User: How can a binder cover a surface where greasy patches lie beside charged side chains? My target is DNA-directed RNA polymerase subunit Rpo5, and I start from an 87-residue minibinder.

Target: MKIDIQQHDLVPKHEVISESEKELLQQNSDFDINDLPKIKINDPVVKELAKSHNISAGDVLKITRNSKTAGEFISYRIIIEG

Starting binder: SNPDDERYLMRYINFLIRLLAFAKKNIKRLAGLSKDELRKAFNDFYESQGYDVKKPAPFSYDETFESFLVMVLDIGVENGLLPPEAQ

Here is the predicted structure of the unmutated complex.
């Protein structure tokens, strides 16, 4: 069975942000982005993204959840080696 | 496609499907809970599915907990148990 995790209704949207976007995130944040919650490079979501993106430890994911009542929830995770 | 990758993705998706079903079945209780109380309910469910909150899982614990919070909010509003207030 062929599964595209980004197409499933229950799976939040995951995007790798560019280095310039990562720098802007740090500039606009009150926190050190190196302290973001972690996600391992071997995580199934990351491995699926790696099929169409160049992904390395230190890259940042932008995660979007859509809520019927609250709009978008945006969160970030930093990719680490396992 | 890699069979191990497909199995991990299927486990993640199946967990989310079961989590949604859990939230729907228990919404009358869950809608009245604080975030800390919701975390305890989520941990019980997570462990009931064979995962340990103290050990790495094939998918992120924090990410699935955040999805649970959104599920409870949406289902609670749909059932008239929570206000449809948006910010």
């Amino acid at each position: 069975m062929k599964i595209d995790i980004q197409q499933h209704d229950l799976v939040p949207k995951h995007e790798v942000i560019s280095e310039s976007e990562k720098e802007l995130l740090q500039q606009n944040s009150d926190f050190d982005i190196n302290d973001l919650p972690k996600i391992k490079i071997n995580d199934p979501v990351v491995k699926e993204l790696a099929k169409s993106h160049n992904i390395s430890a230190g890259d940042v994911l932008k995660i979007t959840r859509n809520s019927k009542t609250a709009g978008e929830f945006i969160s970030y995770r930093i990719i680490i080696e396992g | 496609s890699n069979p191990d990758d497909e199995r991990y993705l299927m486990r993640y998706i199946n967990f989310l499907i079961r989590l949604l079903a859990f939230a729907k079945k228990n919404i009358k209780r869950l809608a009245g809970l604080s975030k800390d109380e919701l975390r305890k309910a989520f941990n019980d469910f997570y462990e009931s599915q064979g995962y340990d909150v103290k050990k790495p899982a094939p998918f992120s614990y924090d990410e699935t907990f955040e999805s649970f919070l959104v599920m409870v909010l949406d289902i609670g509003v749909e059932n008239g148990l929570l206000p449809p207030e948006a910010q």

Model: It has to bury nonpolar surface while finding partners for polar groups that lose contact with water. Every structure and outcome here comes from computation, not measurement. Each design mutates the parent sequence, meaning the best so far, and only improvements carry forward.

User: What does D5E do in the first helix?

Model: It is predicted to be tolerated. Either acid lies against target K47 and forms a salt bridge with it, so the extra methylene seems to matter little.

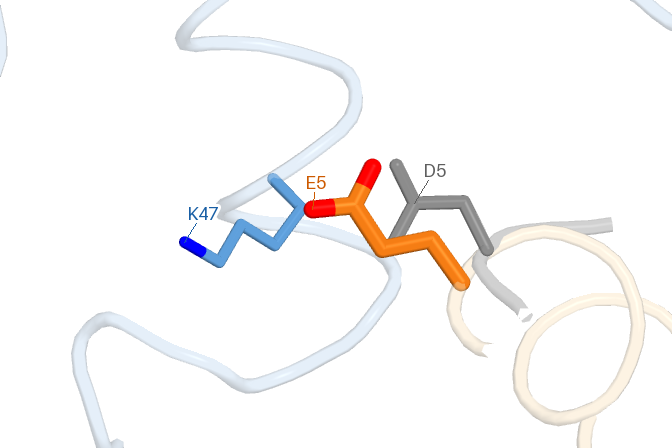
D5E beside target K47, with the old side chain gray, the new one orange and target residues blue. Each close-up shows one of several predicted models, with close polar atoms joined by dashes; the text follows the consensus of the predictions, so the two can differ.

User: And V70D, in the third helix?

Model: That design comes out far behind in the prediction. Valine rests on target R65 and F73, whereas aspartate leaves the binder without a reliable placement. Burying a charge against the aromatic ring probably costs more than the arginine can repay.

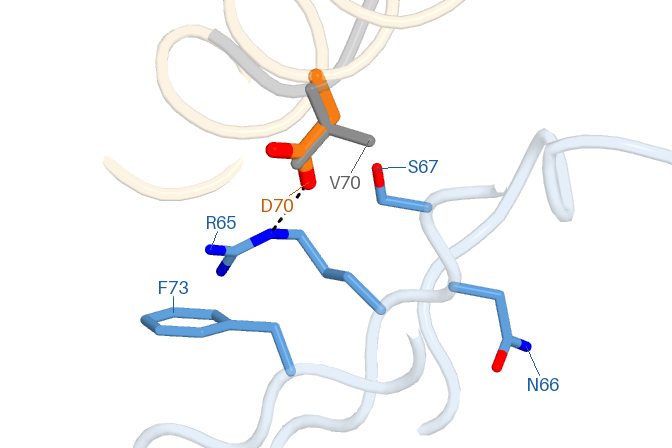
V70D with target R65, N66, S67 and F73.

User: What about L9M in the first helix?

Model: Predicted affinity is about the same. Leucine touches target I3, I5 and P44, while methionine touches P44 and V45, apparently an even nonpolar trade. Binder E66 also gains a hydrogen bond to target S75.

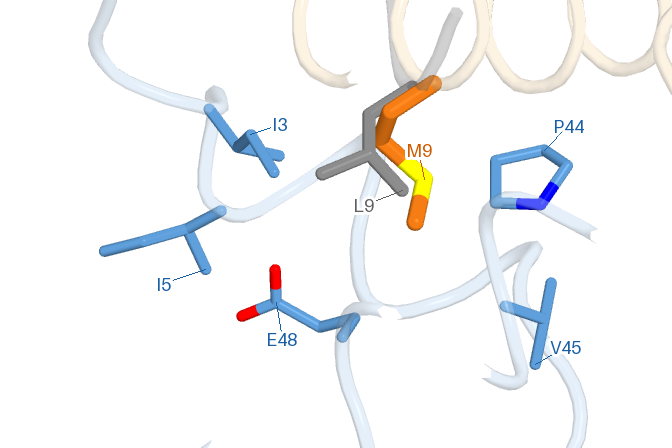
L9M among target I3, I5, P44 and V45.

User: Further along that helix, how does L16F fare?

Model: It is predicted to weaken binding. Leucine nestles against target L10 and V11, but with phenylalanine no dependable complex emerges. The rigid ring may fit this patch poorly.

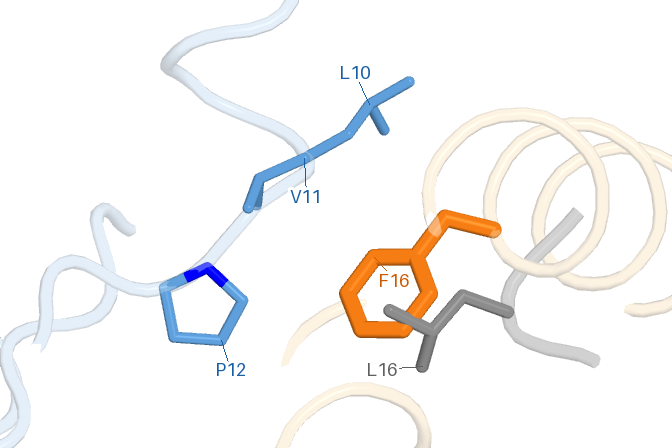
L16F near target L10, V11 and P12.

User: Suppose the third helix takes E66D and V77Y together?

Model: The modelled interaction gets stronger, and both enter the parent sequence. The shorter acid switches its salt bridge from target R65 to R77. Tyrosine, like valine, leans on target T69, perhaps covering more of it. This design alone cannot divide the credit.

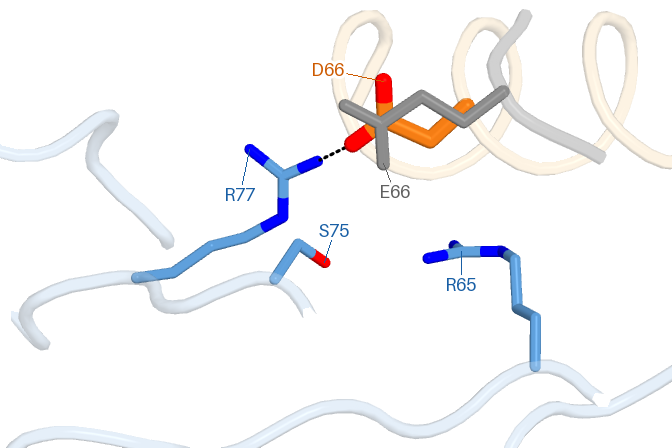
E66D with target R65, S75 and R77.

User: What happens with S60Q in the loop and E63Q in the third helix?

Model: Predicted affinity is lower. Binder position 60 loses its backbone hydrogen bond to target D43. Q63 still bonds to target H14, but swaps a salt bridge with target R65 for a hydrogen bond. The bridge from binder D66 to target R77 also disappears. Either mutation could be responsible.

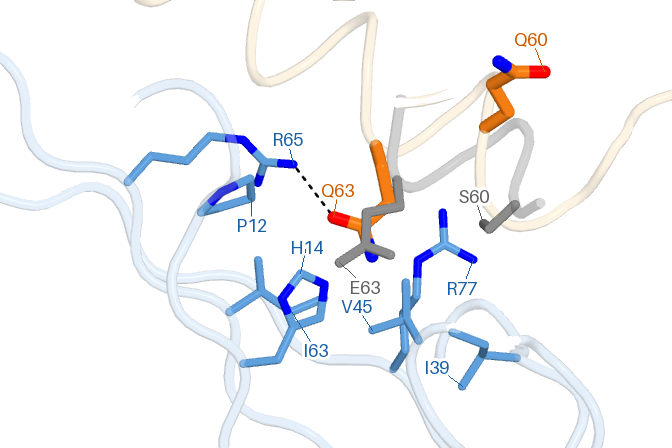
E63Q and S60Q with target H14, I39, R65 and R77.

User: And E63Q with its neighbour D62E instead?

Model: This pair comes out behind in the prediction. Q63 again gives up the salt bridge to target R65, and E62 only grazes target R77, where aspartate makes a backbone hydrogen bond. Both losses may contribute.

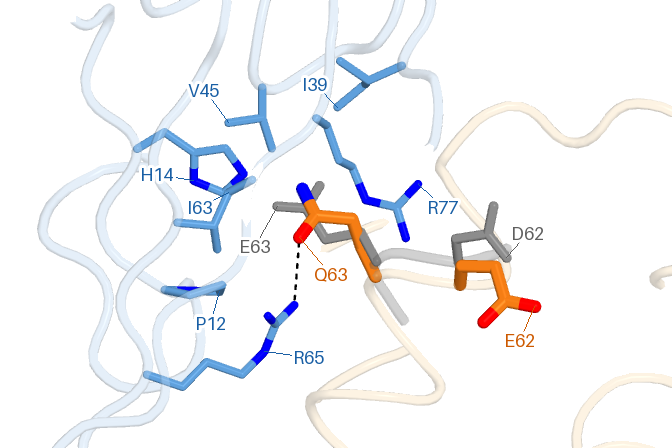
E63Q and D62E with target H14, R65 and R77.

User: What does E63N do alone?

Model: It is predicted to strengthen binding and joins the parent sequence. Asparagine replaces the salt bridge to target R65 with a hydrogen bond, keeping the backbone bond there and the contacts with target H14 and R77. Binder D74 gains a backbone hydrogen bond to target T69. A short, neutral amide may fit this polar cluster more comfortably.

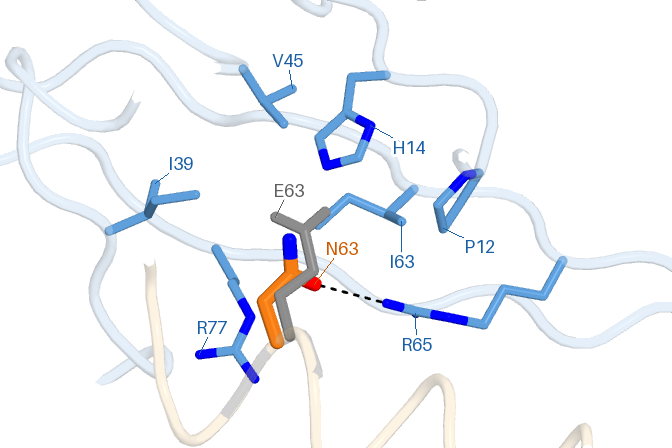
E63N among target H14, R65 and R77.

User: Back in the first helix, what about L16Y?

Model: The modelled interaction gets weaker. Tyrosine keeps leucine's contacts with target L10 and V11 and reaches P12, but binder D5 and Y8 stop packing against target K47 and P44, respectively. As with phenylalanine, bulk may be the problem, here perhaps nudging the helix.

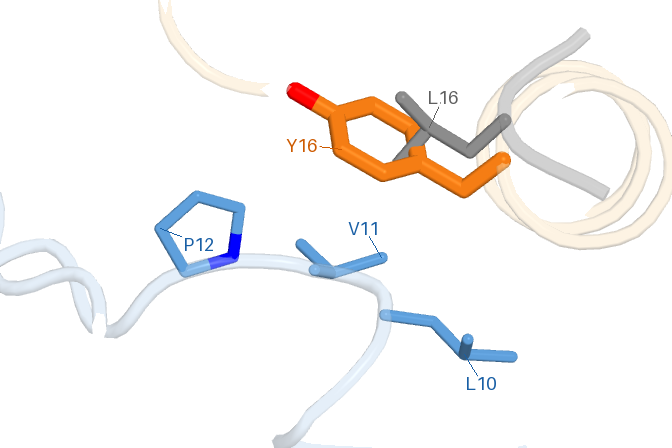
L16Y beside target L10, V11 and P12.

User: How does D62E fare by itself?

Model: It is predicted to be damaging. Both acids make the backbone hydrogen bond to target R77, so local contacts don't explain it. Farther away, binder D74 loses its hydrogen bonds to target T69, and binder Y77 leaves target A70.

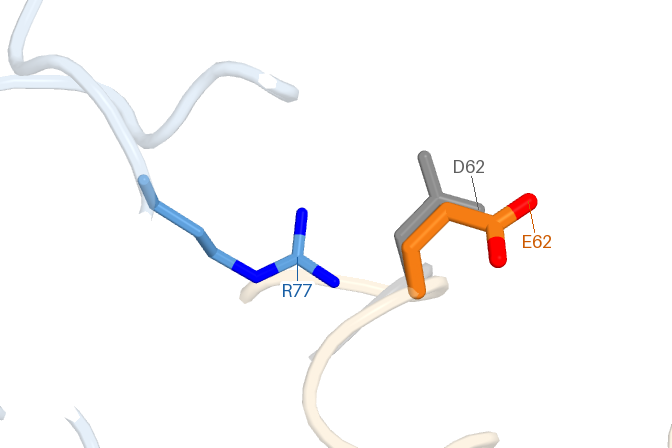
D62E beside target R77.

User: What about S67D in the binder's third helix, with P84K in its tail?

Model: Predicted affinity drops. Serine's hydrogen bond to target R65 becomes a salt bridge, and aspartate also meets target P12, possibly an awkward neighbour for a charge. Binder position 84 has no lasting target contact either way, though its effect isn't isolated.

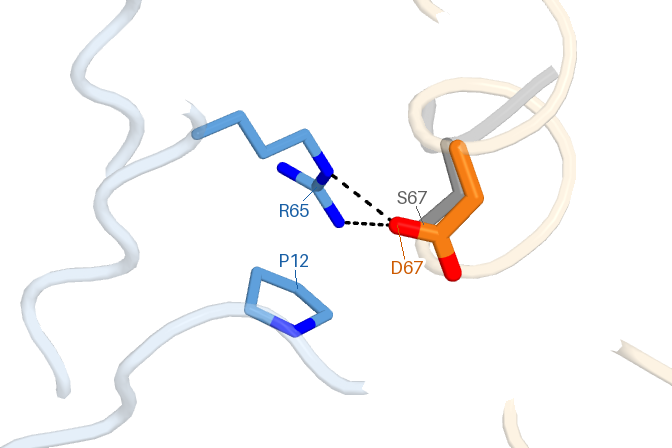
Binder S67D with target P12 and R65.

User: And binder S67Y with the loop mutation P58Y?

Model: The design falls far behind in the prediction, with no trustworthy bound arrangement. In the parent sequence, P58 only brushes target P44, while the serine bonds to target R65. Either new ring might crowd the interface.

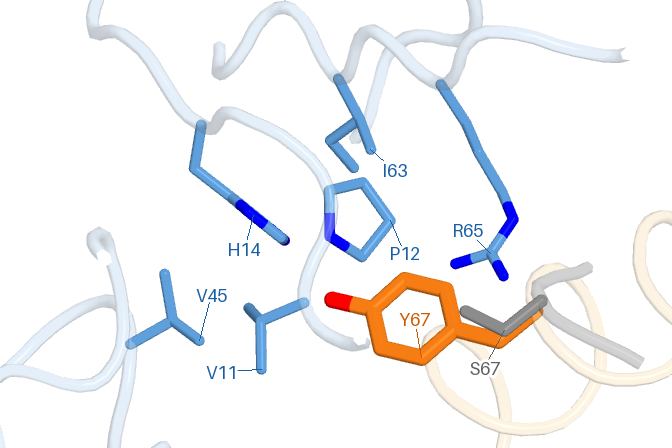
Binder S67Y near target V11, P12, H14 and R65.

User: What does L16K do?

Model: It is predicted to weaken binding greatly. Lysine touches target L10 and hydrogen-bonds to its backbone, but loses leucine's contact with target V11. All three replacements suggest that this patch prefers leucine's shape and nonpolar character.

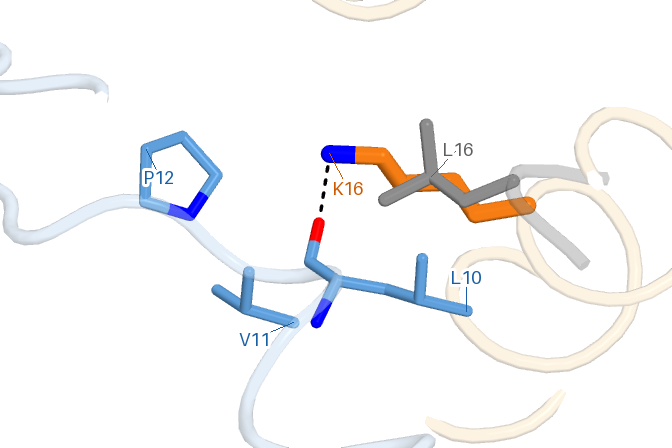
L16K with target L10, V11 and P12.

User: What about Y61K, at the start of the third helix, together with P84K?

Model: The pair is predicted to be advantageous, so both pass into the parent sequence. Neither position holds a steady target contact before or after, so the contacts don't explain the gain, and neither lysine can take sole credit.

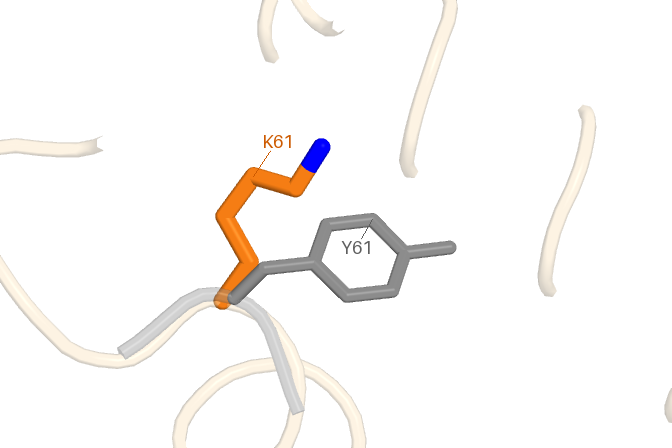
Y61K, with no target residue close enough to draw.

User: How do N63T and D66W fare together?

Model: The modelled interaction gets much weaker, and the binder's placement becomes uncertain. The mutations remove both the amide that bonds to target H14 and R65 and the acid that pairs with target R77. A branched threonine and a bulky tryptophan probably cannot sustain that network together.

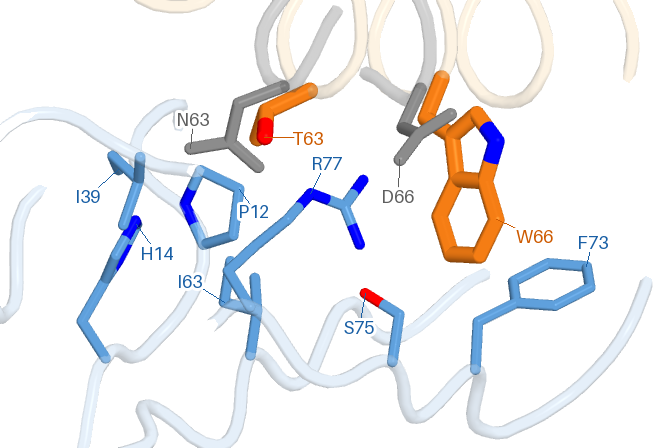
N63T and D66W with target H14, F73, S75 and R77.

User: What if N63E restores the original glutamate?

Model: Predicted affinity is far lower. Glutamate forms salt bridges with target R65 and R77 but lacks asparagine's hydrogen bond to target H14. Binder D62 also loses its backbone bond to target R77, and binder I17 leaves target L10. Fit seems to matter more here than charge pairing.

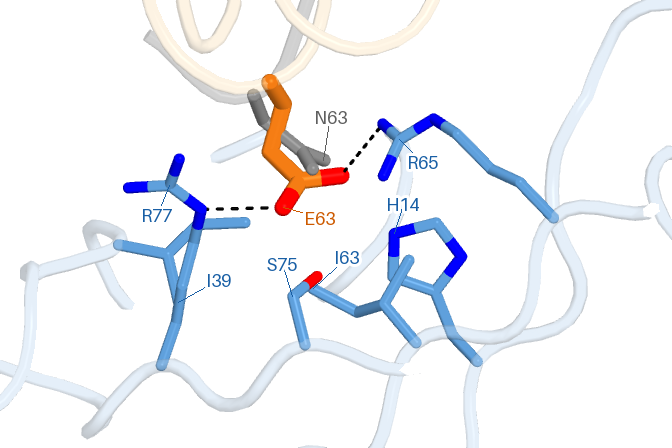
N63E among target H14, I63, R65 and R77.

User: And the reversal D66E?

Model: It comes out level in the prediction, so D66 stays. Glutamate keeps the bridge to target R77, adding one to target R65 and a hydrogen bond to target S75 without evident benefit. This hints that V77Y drives the earlier paired gain, although the surrounding sequence now differs.

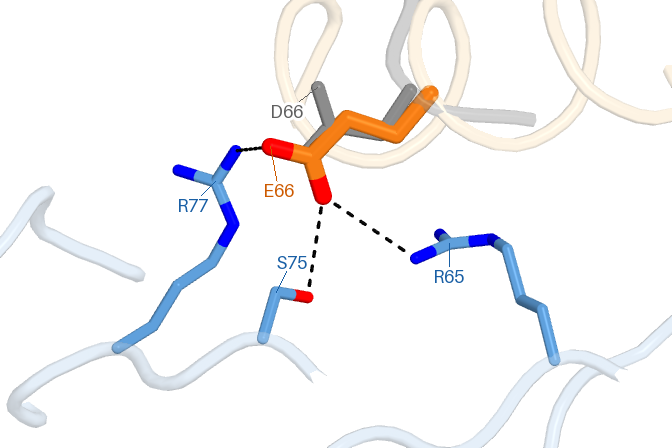
D66E with target R65, S75 and R77.

User: What about F59L in the loop with E78R in the third helix?

Model: Together they are predicted to be very damaging. Leucine retains phenylalanine's contact with target P44, but binder S60 slips off target I39. Arginine rests on target T69, and glutamate's salt bridge to target K68 is gone. Charge reversal beside a lysine is a plausible cause, though the smaller loop residue may share the blame.

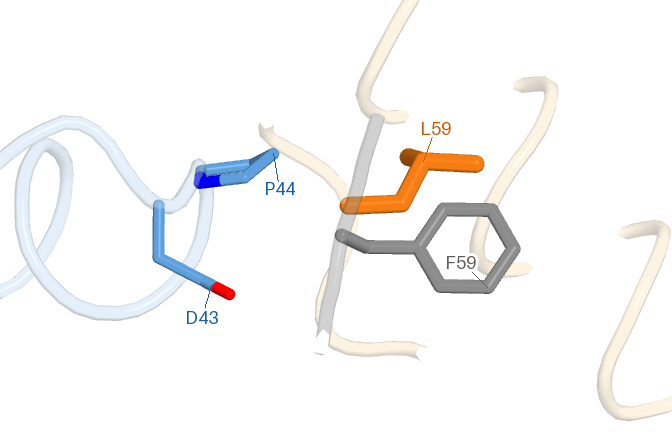
F59L beside target D43 and P44.

User: And Y8H with L73H, in the first and third helices?

Model: Predicted affinity is essentially unchanged, and neither is kept. Binder H8 sits on target P44 as tyrosine does. Binder H73 exchanges leucine's packing against target F73 for a hydrogen bond to target T69, which may compensate.

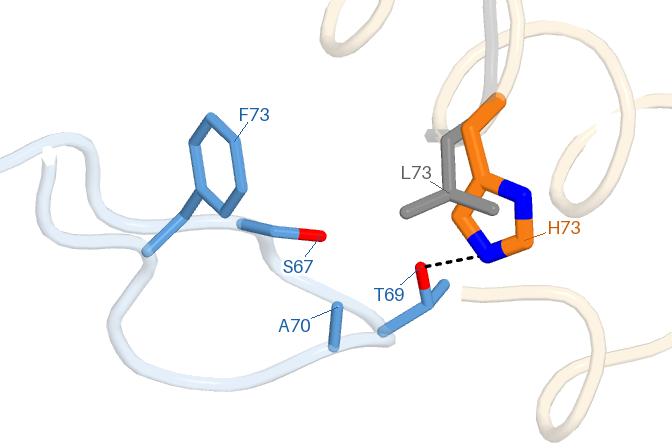
Binder L73H with target S67, T69, A70 and F73.

User: Which design is best overall?

Model: The one carrying Y61K, E63N, E66D, V77Y and P84K. It comes out far ahead of the start in the prediction, with a confidently modelled interface.

Its sequence: SNPDDERYLMRYINFLIRLLAFAKKNIKRLAGLSKDELRKAFNDFYESQGYDVKKPAPFSKDNTFDSFLVMVLDIGYENGLLPKEAQ

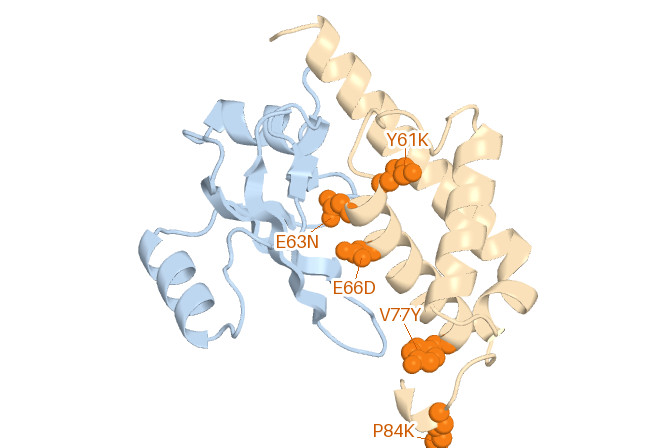
The whole final complex, with the target pale blue, the binder pale orange and side chains that differ from the start as orange spheres.

User: So what does this target want from a binder?

Model: The predictions favor modest nonpolar side chains at two spots: binder L16 against target L10 and V11, and binder V70 against target R65 and F73. In the polar cluster, they favor asparagine at binder position 63, bonding to target H14 and R65, and aspartate at 62, with either acid at 66 facing target R77.

The favored binder also has Y77 on target T69, F59 on target P44, S67 bonding to target R65, E78 pairing with target K68, and lysines at 61 and 84, though the evidence for these comes from paired mutations. Binder positions 5, 8, 9 and 73 tolerate the substitutions tried.

The predictions argue against aromatic rings or lysine at binder position 16, aspartate at 70, and glutamate at 62 or 63, even where a mutation adds a salt bridge.